An arginine that pairs with aspartates of the starting minibinder marks the edge of a largely helical site on the target, an IclR family transcriptional regulator from Nonomuraea.

Target sequence: MSEQNSADKLVGSDRVLAVLAELARHPDGIGLEEMARAVASPKPTVHRALAALRRAGFAAQHGHGRYVLGDEFLRMAFAHHEARPDHVRVMPVLKALCDRYGETAHYAVLDGPSVVYRSKLDPASGAVRLTSVVGGRNPAHCTAVGKVLLADALPTREAVEAWADGRTLERPTERSIGTVEELHAELTRIREQGYATDDQENEPGVNCVAVAAYLTSPTVPSGAISVSGLAYRTPLKRLIDDLPAIRAIVSGEEHS

Starting binder sequence: SDSVKISPEDFRKMIRELEERERERGEATAEDAEEIARKYGATDDDDVAALAAMAYYLFKNLN

That arginine, target R55, borders a nonpolar surface covered by helix 3 of the binder, with helices 1 and 2 adding contacts nearby. All structures, and all judgments of stronger, weaker or unchanged binding, are computed rather than measured.

## Mutant 1

The first binder replacement is L to F at position 58, in helix 3, where leucine rests against target M76, A77 and H80. Predicted affinity increases, and the replacement is kept. Phenylalanine preserves these contacts and reaches target F73, while binder M54 gains target M76. With these neighbors, the larger ring probably fills the space better.

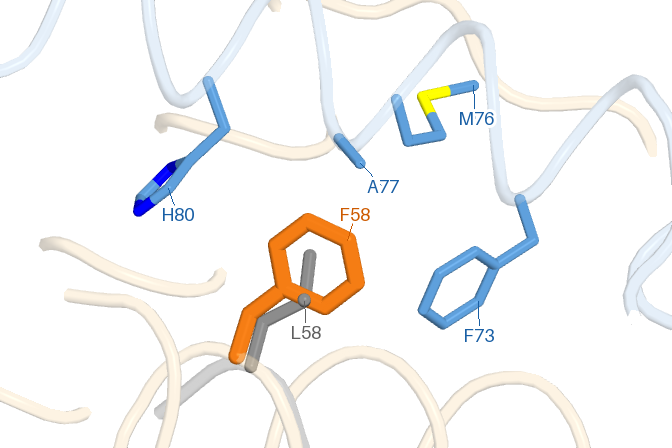
L to F at position 58, with the old side chain gray, the new one orange, and target F73, M76, A77 and H80 blue. Dashes in these pictures mark polar contacts in a single prediction; the text counts only contacts that most of the models share.

## Mutant 2

This mutant combines I to L at position 6, P to I at 8, D to E at 46 and F to Y at 58. Binder I6 and P8 lie by target R75 and M76, D46 pairs with target R48, and F58 contacts target F73 and M76. It scores below mutant 1. Tyrosine gives up both contacts and hydrogen-bonds to the target H81 backbone, while binder E46 switches to target R55. Lost nonpolar packing may contribute.

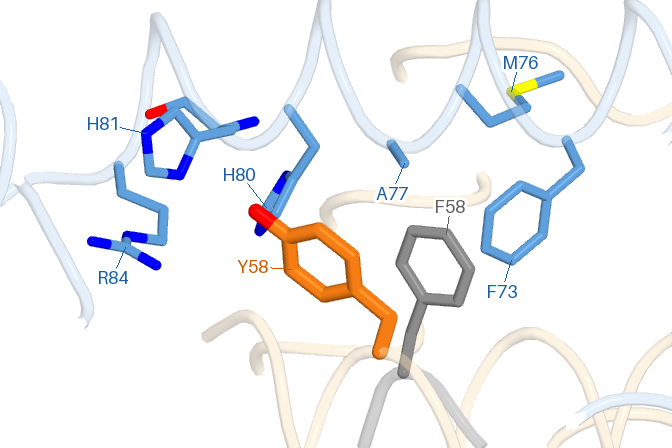
F to Y at position 58, with target F73, M76, H80 and H81.

## Mutant 3

Helix 3 receives D to H at position 45, D to E at 46 and A to F at 50. Binder D45 has no regular partner, D46 pairs with target R48, and A50 sits against target A52 and L53. Predicted affinity decreases sharply. No reliable complex emerges, possibly because phenylalanine cannot fit where alanine does.

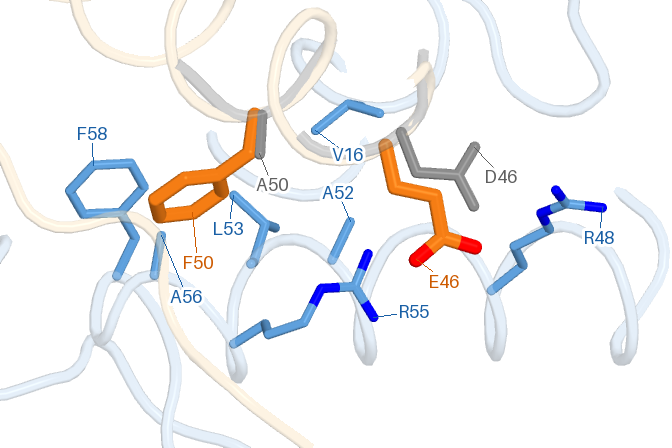
A to F at position 50 and D to E at 46, overlaid on the earlier pose near target R48, A52 and L53.

## Mutant 4

F to W at position 11 alters a contact with target M76, and D to N at 47 alters a salt bridge partner of target R55. The pair is predicted to be severely damaging, and the binder's placement is uncertain. Lost charge or the bulkier ring could be responsible.

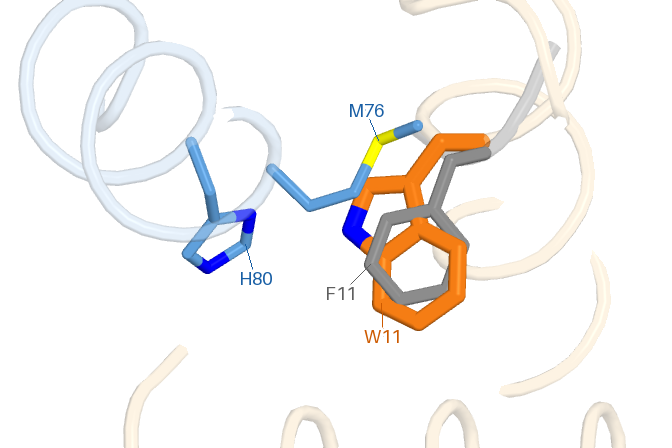
F to W at position 11, overlaid on the earlier pose near target M76 and H80.

## Mutant 5

The replacements are K to S at position 5, I to S at 15 and A to M at 53. Binder K5 makes no lasting contact, I15 grazes target H80, and A53 lies against target V16 and L17. This is a much poorer predicted binder, with no dependable orientation. Methionine may crowd the close approach of helix 3.

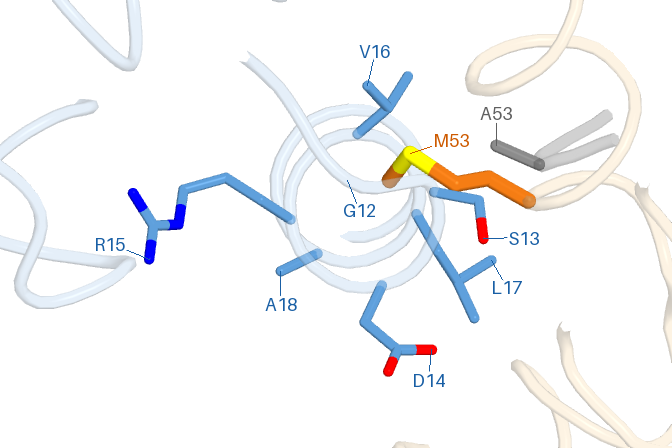
A to M at position 53, overlaid on the earlier pose near target V16 and L17.

## Mutant 6

Here I to K at position 6 and S to D at 7 accompany D to T at 47 and A to T at 52. Binder D47 pairs with target R55, whereas the others only brush target R75, M76 or S13. The mutant scores far below the best design so far and cannot be placed reliably. Removal of the charge at 47 is again a plausible cause.

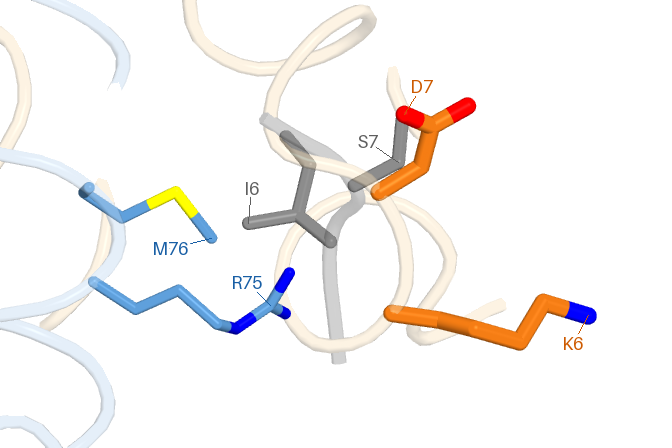
I to K at position 6 and S to D at 7, overlaid on the earlier pose near target R75 and M76.

## Mutant 7

P to E at position 8, in helix 1, comes with A to L at 30, in helix 2. The proline contacts target R75, M76 and A79, and the alanine just reaches target S13 and D14. The combination is predicted to be advantageous, and both are carried forward. Glutamate adds a salt bridge to target R75, while leucine covers target S13, D14 and L17. Either could explain the gain.

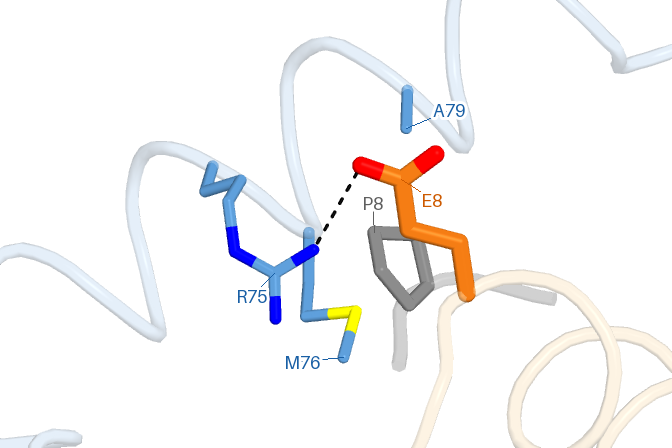
P to E at position 8, with target R75, M76 and A79.

## Mutant 8

E to G at position 8 changes the partner of target R75, and L to A at 51 changes a light contact with target F58. Predicted affinity decreases greatly. Neither new residue holds contact with the target, and binder A50 loses target F58. Beyond the missing contacts, glycine may loosen helix 1.

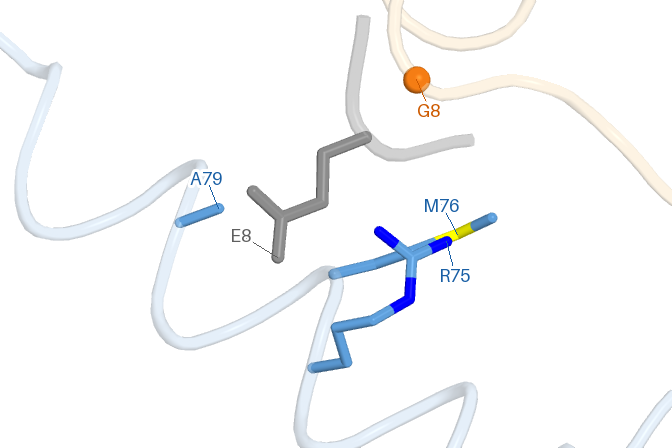
E to G at position 8, with target R75, M76 and A79.

## Mutant 9

This mutant carries S to Y at position 3, F to V at 11, E to Q at 34 and D to W at 47. Binder S3 and D47 engage target R55, F11 meets target M76, and E34 hydrogen-bonds to target S13. It is a far poorer predicted binder, and its position is unresolved. Bulky rings may disrupt the polar contacts around target R55.

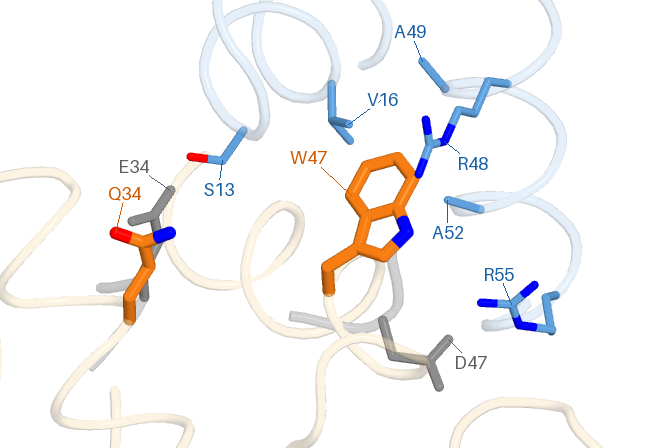
E to Q at position 34 and D to W at 47, overlaid on the earlier pose near target S13 and R55.

## Mutant 10

The sole replacement is L to F at position 30, which contacts target S13, D14 and L17. It scores far below mutant 7. The ring misses target D14, and binder E34 no longer nestles against target S13, suggesting that a rigid aromatic fits this spot poorly.

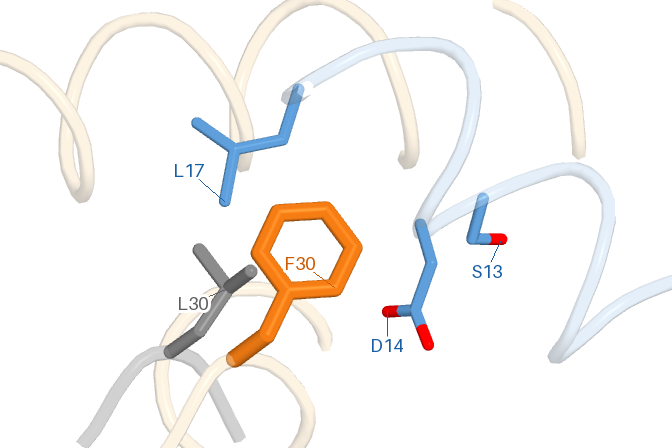
L to F at position 30, with target S13, D14 and L17.

## Mutant 11

D to T at position 46 and A to S at 49 involve residues that meet target R48 and S13, respectively. Predicted affinity decreases. Threonine contacts target A52, and serine hydrogen-bonds to target S13 and the V11 backbone. These additions apparently do not offset the lost salt bridge with target R48.

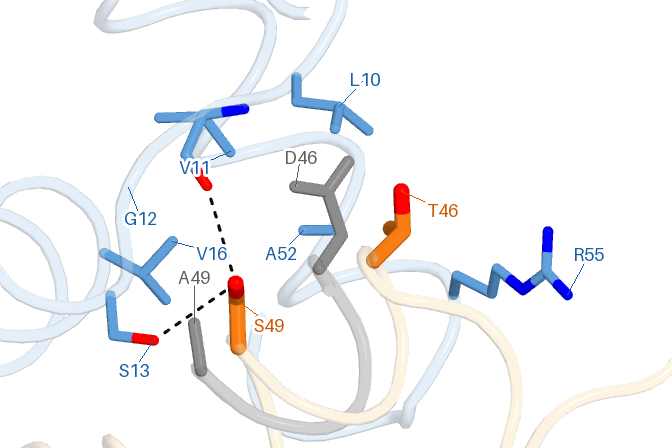
A to S at position 49 and D to T at 46, with target V11, S13 and A52.

## Mutant 12

The replacements are R to Y at position 12, L to K at 30, Y to F at 57 and F to L at 58. Binder R12 touches target A83, L30 and Y57 share target L17, and Y57 and F58 share target F73. The set is predicted to be highly damaging. Without a trustworthy complex, contacts cannot identify the cause.

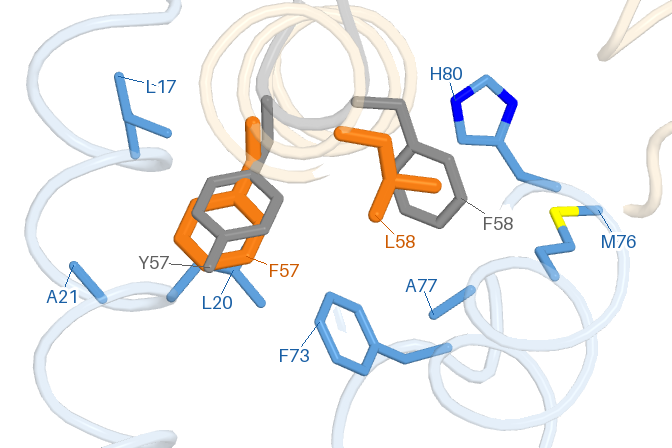
Y to F at position 57 and F to L at 58, with target L17, L20, F73 and M76.

## Mutant 13

I to M at position 15 joins L to I at 30 and N to G at 63. Binder I15 and, faintly, N63 touch target H80, while L30 spans target S13, D14 and L17. This is a poorer predicted binder. Methionine disengages, isoleucine retains only target S13, and binder E31 sits near target D14. Reduced packing and repulsion between these acids may both matter.

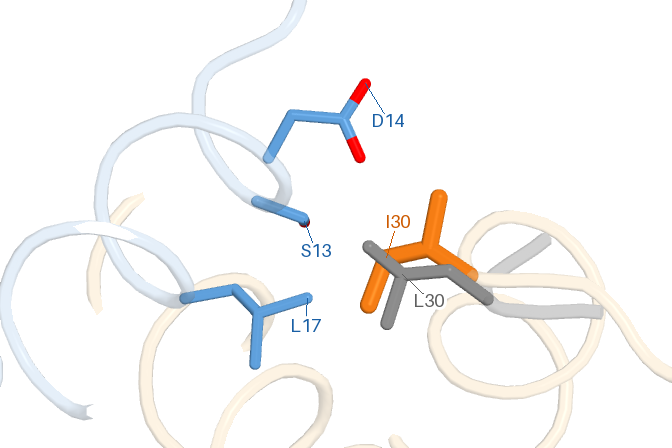
L to I at position 30, with target S13, D14 and L17.

## Mutant 14

Helix 3 takes L to Y at position 51, M to A at 54 and F to L at 58. Binder L51 skims target F58, M54 contacts target L20, F58, F73 and M76, and binder F58 meets target F73, M76, A77 and H80. Predicted affinity increases, and all three are kept. Tyrosine lies against target A56 and F58, while both smaller residues still reach target F73. Redistributing bulk may seat the helix better, so the preference at position 58 seems to depend on its neighbors.

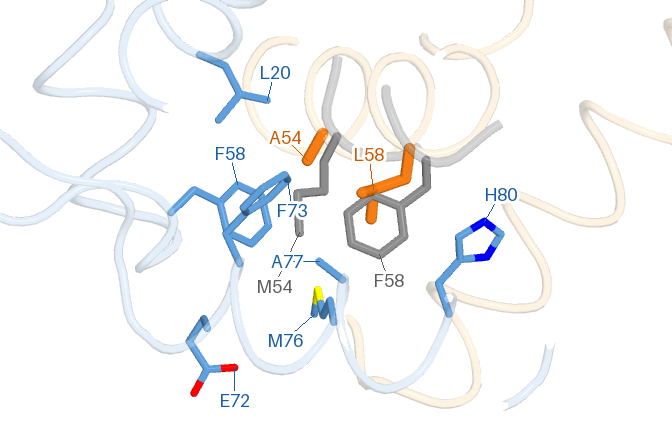
F to L at position 58 and M to A at 54, with target F58, F73 and A77.

## Mutant 15

E to P at position 8 is combined with R to I at 16 and D to E at 45. In mutant 14, binder E8 touches target A79, R16 has no stable partner, and D45 meets target L10. The set is predicted to be tolerated, scoring about the same, and is not retained. Proline contacts target M76 and binder E45 leaves target L10, in what appears to be a balanced exchange of peripheral contacts.

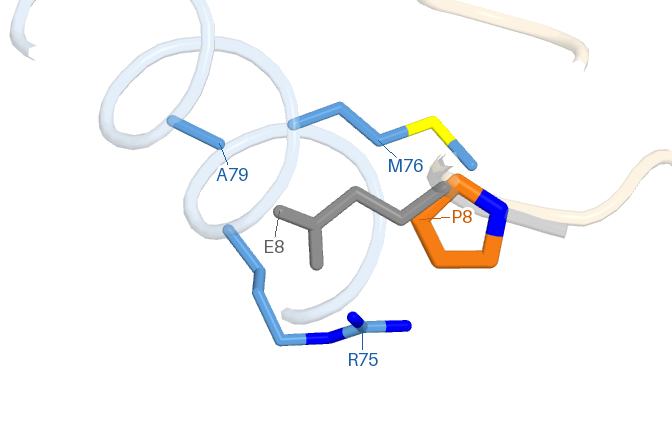
E to P at position 8, with target R75, M76 and A79.

## Mutant 16

R to I at position 16 and D to E at 45 recur, now with R to H at 12 and Y to F at 51. Binder R12 grazes target A79, and Y51 contacts target A56 and F58. The mutant scores above mutant 14, and all four are kept. Histidine hydrogen-bonds to target H80 and touches target A83, phenylalanine preserves the tyrosine's contacts, and binder E19 pairs with target R84. The new polar contacts may account for the gain, though no replacement is isolated.

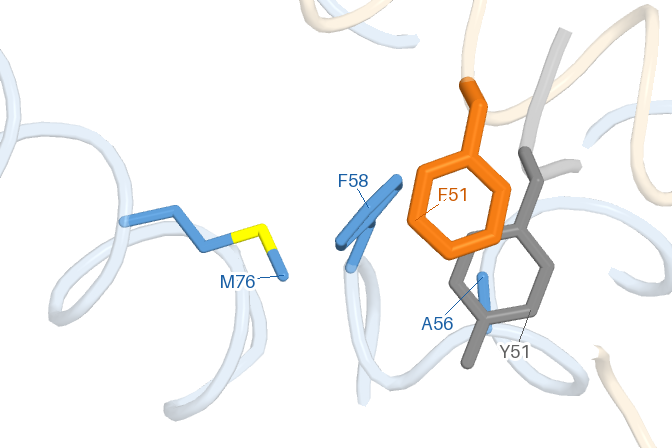
Y to F at position 51, with target A56, F58 and M76.

## What the predictions favor

Mutant 16 is the best design overall and a far better predicted binder than the start.

Final binder sequence: SDSVKISEEDFHKMIIELEERERERGEATLEDAEEIARKYGATDEDDVAAFAAAAYYLFKNLN

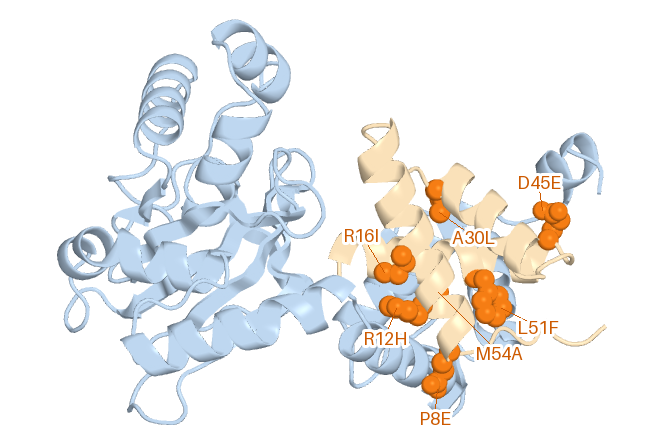
The final complex, with the target pale blue, the binder pale orange and side chains that differ from the start as orange spheres.

The predictions favor a helix 3 that mixes small and large side chains across target L17, F58 and F73: alanines at binder positions 49, 50, 53 and 54, aromatics at 51, 56 and 57, and a nonpolar residue at 58. Binder D44 and D47 match target R55, and binder D46 matches target R48. On the flanks, binder F11 covers target M76, H12 and I15 meet target H80, and L30 and E34 meet target S13. Position 8 accommodates glutamate or proline.

The clearest thing to avoid is phenylalanine at binder position 30. Mutants with several replacements also argue, less directly, against removing the acids at 46 or 47, enlarging the alanines at 50 or 53, and combining glycine at 8 with alanine at 51.